Reshaping a nanobody against the GIY-YIG domain of UvrC

The starting design is a nanobody of 116 residues that has no reliably modelled position on its target, the GIY-YIG domain of UvrABC system protein C from Dichelobacter nodosus. All structures and outcomes here are computed predictions, and none has been measured in the lab.

The target sequence: TLSGVYQMRDQNGTVLYVGKAKNLRQRLSHYFQKTGLSVKTRALMRAVYDIQTTSTPTEAEALLLENNLIKQYQPKFNI

The starting nanobody: QVQLVESGGGLVRTGGSLRLSCAASGSDLKMEYSKWYRQAPGLQREWIATILGSGSVIYASSVEGRFTGSRENEETVYLYLNNLEPEDTAVYYCEVIDIVEDRYYWGQGTQVTVSS

This is the structural model for those sequences.
């Protein structure tokens, strides 16, 4: 398992959402299952064109990176 | 009318390989966001891979390292199944989301049977 951060981007390259996970593969698989997704999350997934992941050695580093990327990109699906 | 057709299934021995394909017919549907899933008799449907618009593929842990997805062009995607085990026996389906129309399309599936 790998901790880290993922960025969901649309087809123009705009960052739509930034998230972190203790296990990137497990977190990402959740988005592709049909059950349990909120209306907002389904809207996000309709817009996603690509997902970029960045592995980090620790969860603390993932949290810091996530915070920095949210500040930098102000993604519309965060909060 | 859009129709998805899965093909490439068959009977193989343990350790064998197959290439599944999913092709759209009938319209200008682009295969920009497609999923592969499978269902064995008596079991729930299992998601196995998603091919994103960029061509990047996300796999379920159960098949990672053994299965490879790819998009050949805007109308056809493939799923390469390697090192097959009897537990991979299932009907394999593709599903495509038309983001513009907000509609889902799926095929009737292709049977994969892995013998010991």

Residues are numbered sequentially along each chain, not by an antibody scheme. Every replacement is in the nanobody, and each design is built from and compared with the best so far, called the working design.

What does G53M do in the CDR2 loop? Result: the prediction is about unchanged, and the starting sequence stays the working design. Methionine adds a flexible side chain where glycine has none, but neither version settles on the target, so there are no contacts to compare.

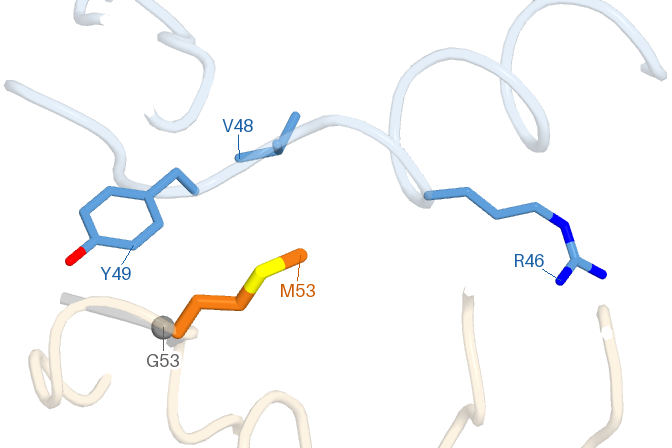
G53M near target R46, V48 and Y49, with the old side chain in gray, the new one in orange and target residues in blue. In every panel, a dashed line is a polar contact in that particular model; a bond that most other predictions lack is treated as absent in the text.

How do Y33W in CDR1 and I99L in CDR3 fare together? Result: the design is roughly level by the score and is not kept. A larger aromatic ring and a rearranged hydrophobic side chain leave the nanobody's placement as uncertain as before.

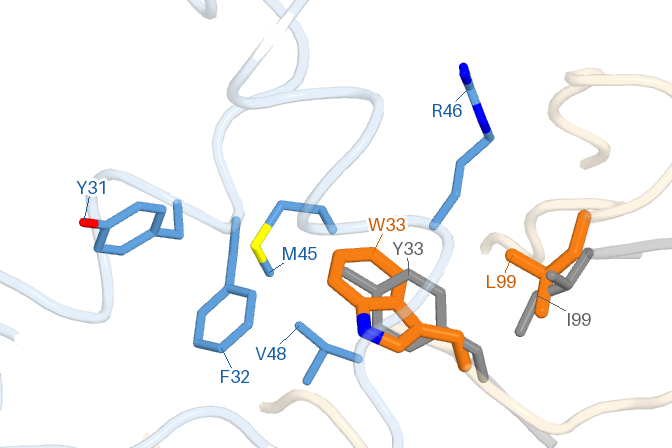
Y33W and I99L with target Y31, F32, M45, R46 and V48.

What about G53F with I58P, both in CDR2? Result: a predicted loss, so both are dropped. Phenylalanine adds bulk and proline restricts the backbone, but without a trustworthy pose, contacts cannot explain the decline.

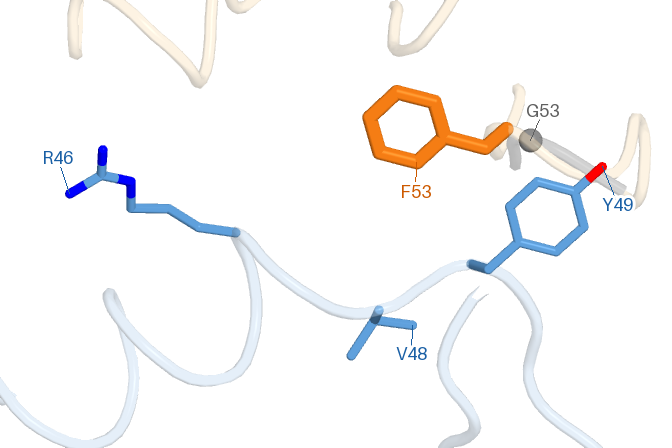
G53F near target R46, V48 and Y49.

What happens with S56R in CDR2 and I99A in CDR3? Result: a predicted gain, and this becomes the working design. The nanobody now takes up a definite position, with R56 grazing target D50, I51 and T53 and A99 making no lasting contact. A positive charge may suit the area around the acidic D50, though removing bulk at 99 could also help.

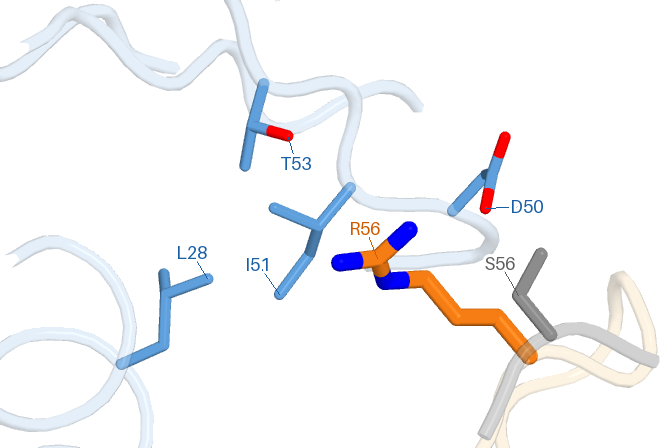
S56R with target L28, D50, I51 and T53.

How does the design respond to R56G? Result: the modelled interaction gets weaker, and arginine stays. Glycine gives up the light contacts with target D50, I51 and T53. This suggests that even a glancing arginine contributes, although glycine may also loosen the loop.

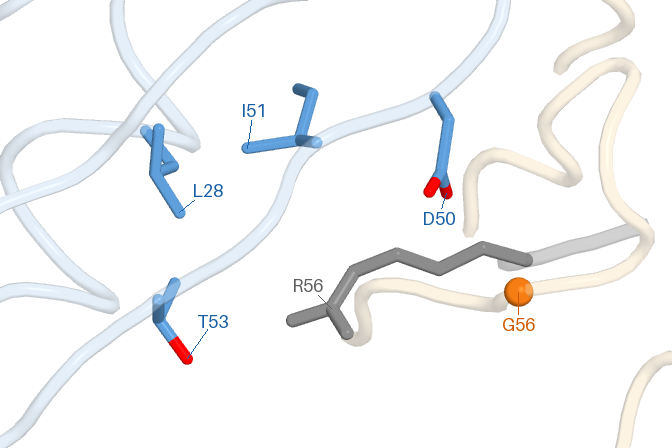
R56G with target L28, D50, I51 and T53.

What does S54G do nearby in CDR2? Result: it is expected to reduce affinity and is set aside. Serine rests against target Y49 and D50, hydrogen bonds to D50 and pairs its backbone with that of Y49. Glycine keeps only the backbone bond, while nanobody G53 loses its own pairing with Y49 and I58 leaves target L28. New contacts with target F32, K34 and R42 evidently do not compensate. The serine probably helps align CDR2 with the target strand.

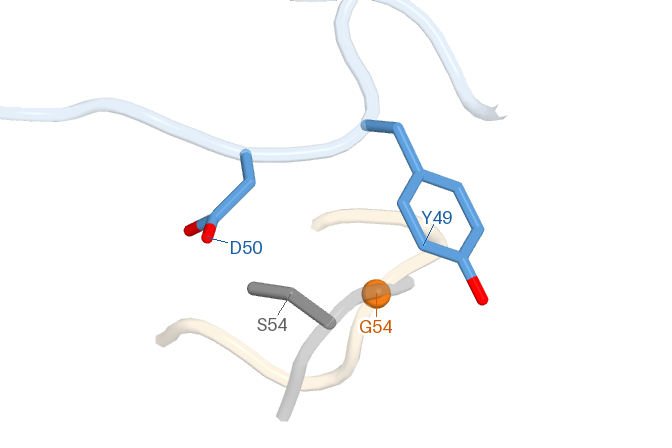
S54G with target Y49 and D50.

How about Y33T in CDR1 with I97L in CDR3? Result: the pair is superior by the score and joins the working design. Tyrosine lies against target F32 and M45, whereas the smaller threonine only brushes V48. Position 97 meets target R46 with either side chain. Less bulk at 33 may let the surfaces fit better, or leucine may sit better on R46; the two are not tested separately.

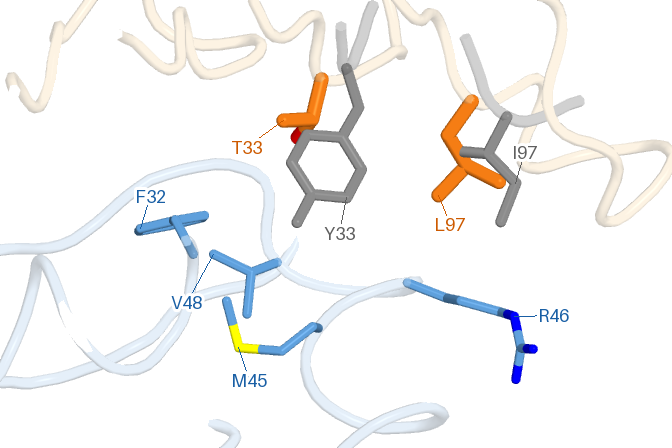
Y33T and I97L with target F32, M45, R46 and V48.

What follows from I58A in CDR2? Result: a large predicted loss, so isoleucine remains. It spans target L28 and F32, two hydrophobic helix residues, while alanine reaches only F32. The shorter side chain likely leaves this oily patch poorly covered.

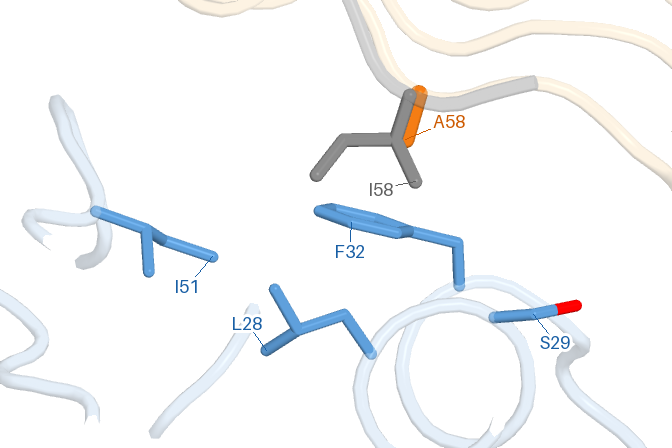
I58A with target L28, S29, F32 and I51.

What does G53I do to the present design? Result: the modelled interaction gets much weaker, and the replacement is rejected. Glycine hydrogen bonds to target Y49 through its backbone, and with isoleucine the complex loses its defined pose. A branched side chain probably crowds the strand or disfavors the loop's shape. G53M may have looked harmless because there was then no settled interface to disturb.

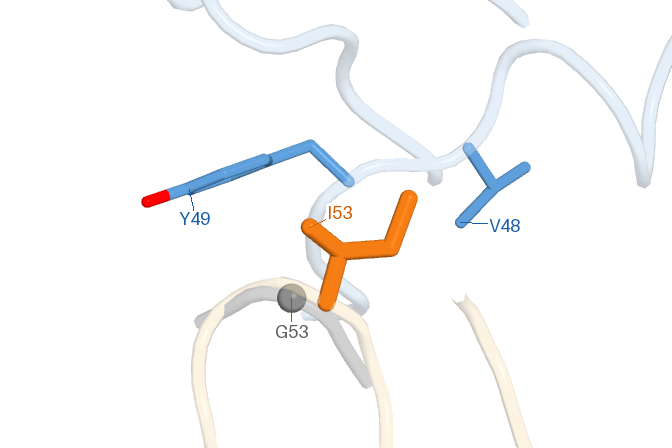
G53I with target V48 and Y49.

How does R56P fare? Result: it is far inferior by the score and is discarded. Arginine's light touch on target D50 and I51 gives way to a complex with no dependable placement. Proline's ring restricts the backbone and removes its amide hydrogen, which may distort CDR2.

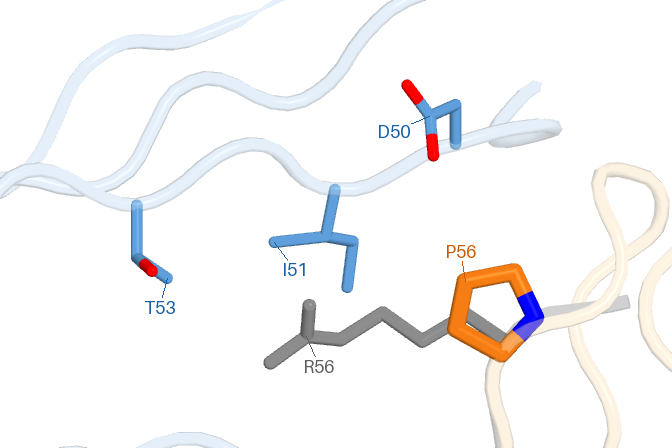
R56P with target D50, I51 and T53.

And R56D at the same position? Result: a predicted loss, leaving R56 in place. Aspartate puts a negative charge close to target D50, where arginine offers a positive one. Repulsion is the likely cost.

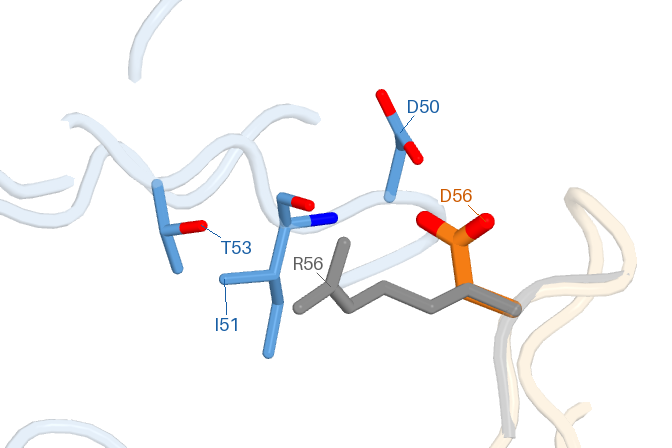
R56D with target D50, I51 and T53.

What comes of E32K in CDR1? Result: it is expected to enhance affinity greatly, and it enters the working design. Glutamate has no stable partner on the target, while lysine hydrogen bonds to the backbone of target R46. Nanobody CDR3 also engages that arginine, D102 through a backbone hydrogen bond and Y104 by lying against it. Lysine can donate a bond to a carbonyl oxygen near the helix end, as glutamate cannot, and this may steady both loops.

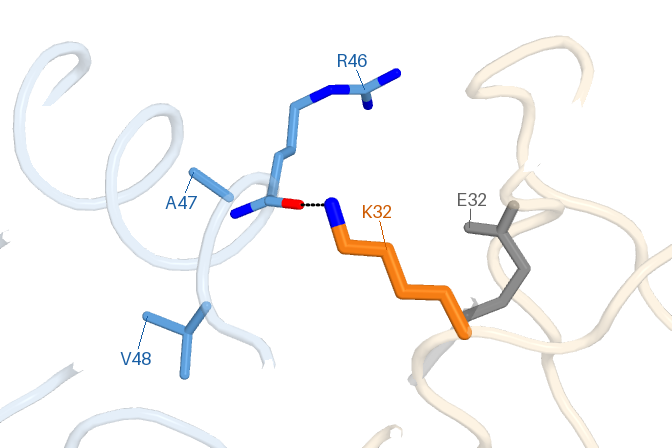
E32K with target R46, A47 and V48.

What about R56S in CDR2 with D102N in CDR3? Result: the modelled interaction weakens, and neither is kept. R56, which now bonds to the backbone of target I51, gives way to a serine that bonds to D50. Asparagine keeps the backbone bond to target R46 but, being neutral, loses the salt bridge. Nanobody W47, L52 and S54 also lose contacts, though Y37 gains a bond to target F32. Either replacement could be responsible.

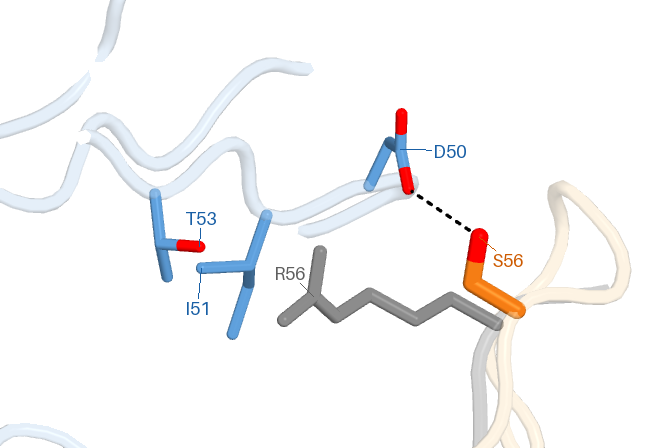
R56S with target D50, I51 and T53.

What does Y104W do in CDR3? Result: there is no appreciable predicted change, and tyrosine stays. It rests against target R46, which tryptophan only skims. The larger ring brings no advantage, and close contact here appears not to be critical.

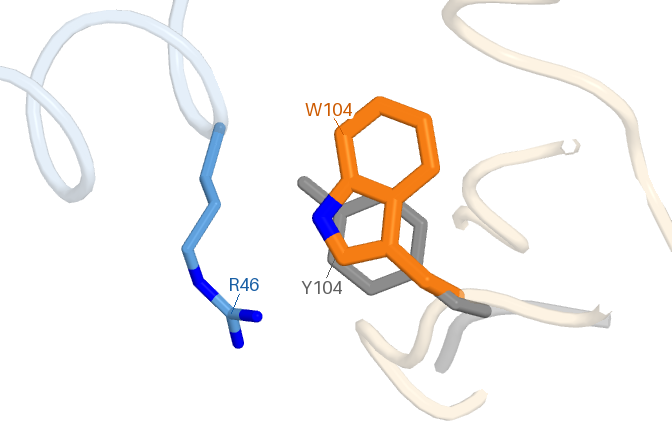
Y104W with target R46.

How do R103I and Y104F fare in the same loop? Result: they about tie with the working design, which is retained. Position 103 only grazes target R46 with either residue, and phenylalanine leans on R46 as tyrosine does. The charge at 103 and the hydroxyl at 104 both seem dispensable.

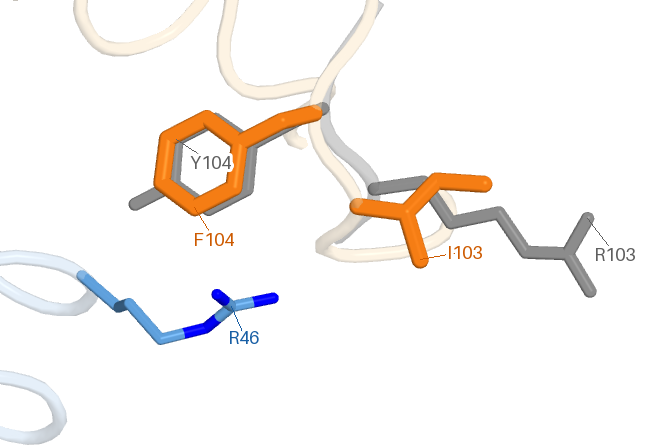
R103I and Y104F with target R46.

What happens with G53L in CDR2 and D102W in CDR3? Result: the pair is expected to reduce affinity sharply and is dropped. Leucine touches target Y49 but loses glycine's backbone bonds. Tryptophan lies against target R42 and R46, giving up aspartate's salt bridge and backbone bond. Nanobody K32 and S54 also lose bonds to the target backbone. Bulky contacts seem a poor substitute for these polar ones, though the blame cannot be divided.

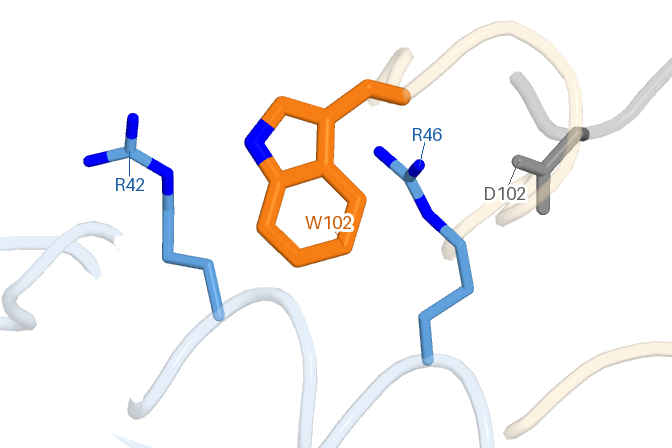
D102W with target R42 and R46, the old binder laid onto the new pose.

What is the effect of K32D in CDR1 with Y104E in CDR3? Result: a large predicted loss, and the working design stands. Aspartate cannot supply lysine's bond to the backbone of target R46, and nanobody D102 loses its backbone bond too. Glutamate at 104 leaves R46 for a salt bridge with target K34. The pattern resembles E32K in reverse, although losing the aromatic ring may add to the cost.

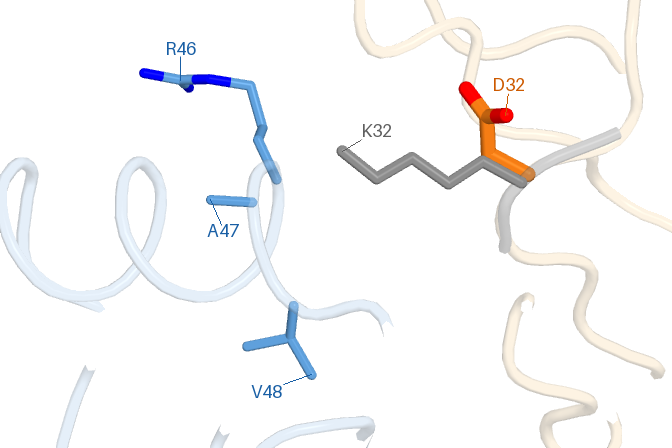
K32D with target R46, A47 and V48.

How about T33R in CDR1 with Y104W in CDR3? Result: the design is inferior by the score and is not adopted. Threonine only brushes target V48, while arginine bonds to the backbones of M45 and V48. However, nanobody L97 loses contact with target R46, and W104 just skims it. Since Y104W alone changes little, T33R is the likelier cause, perhaps because its long side chain displaces useful packing.

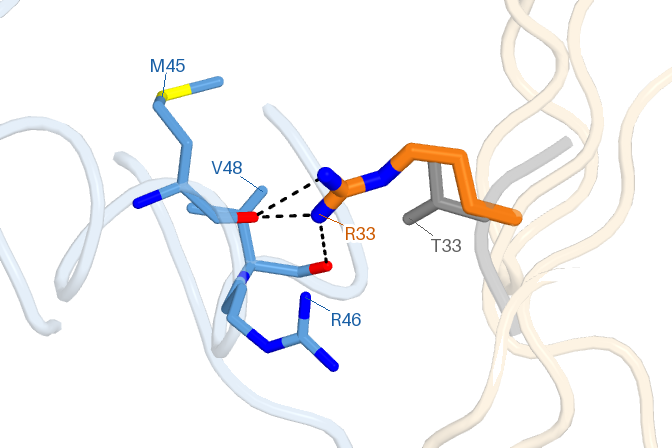
T33R with target M45, R46 and V48.

What do K32H in CDR1 and D102N in CDR3 do together? Result: the modelled interaction gets weaker, so both are set aside. Histidine rests on target Y49 instead of bonding to the R46 backbone, and asparagine again forfeits the salt bridge. Nanobody R56 gains a salt bridge with target D50 and Y37 a bond to F32, but framework W47 and E64 lose packing on target Q33 and R25. A looser hold on R46 is a plausible explanation, and both replacements contribute to that.

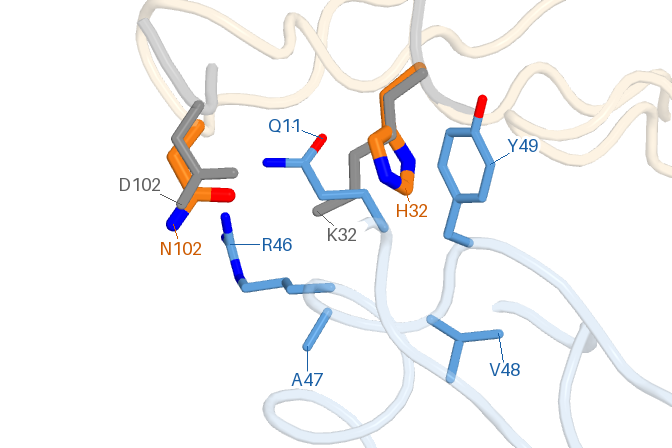
K32H and D102N with target Q11, R46, A47, V48 and Y49.

The best design overall carries E32K, Y33T, S56R, I97L and I99A. It is far superior to the start by the score, and its interface is predicted with confidence.

The final sequence: QVQLVESGGGLVRTGGSLRLSCAASGSDLKMKTSKWYRQAPGLQREWIATILGSGRVIYASSVEGRFTGSRENEETVYLYLNNLEPEDTAVYYCEVLDAVEDRYYWGQGTQVTVSS

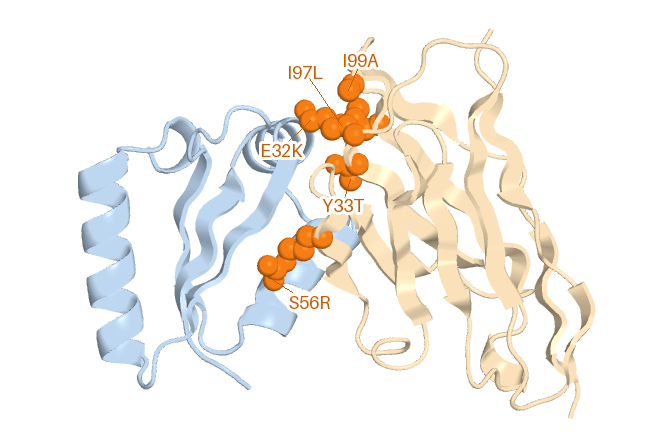
The final complex, with the target in pale blue, the nanobody in pale orange and side chains that differ from the start as orange spheres.

The predictions favor a binder that holds neighboring parts of this target in different ways. Along the strand from target Y49 to I51, they favor backbone pairing by CDR2, with glycine at 53, a serine at 54 that bonds to D50, and an arginine at 56 that reaches the I51 backbone. Over target L28 and F32, they favor a substantial hydrophobic side chain at 58, with nanobody W47, T50 and L52 also covering F32. Framework E64 adds a salt bridge to target R25.

Around target R46, the favored arrangement is a lysine at 32 bonding to the backbone and an aspartate at 102 pairing with the charge, flanked by L97 and an aromatic residue at 104. A small residue at 33 appears to suit this fit, while 103 and the choice of ring at 104 seem flexible.

The predictions argue against bulk at 53, glycine at 54, glycine, proline or aspartate at 56, alanine at 58 and an acidic residue at 32. Extra contacts alone are a poor guide, since several designs gain them and still lose predicted affinity when the strand pairing or the hold on target R46 is disturbed.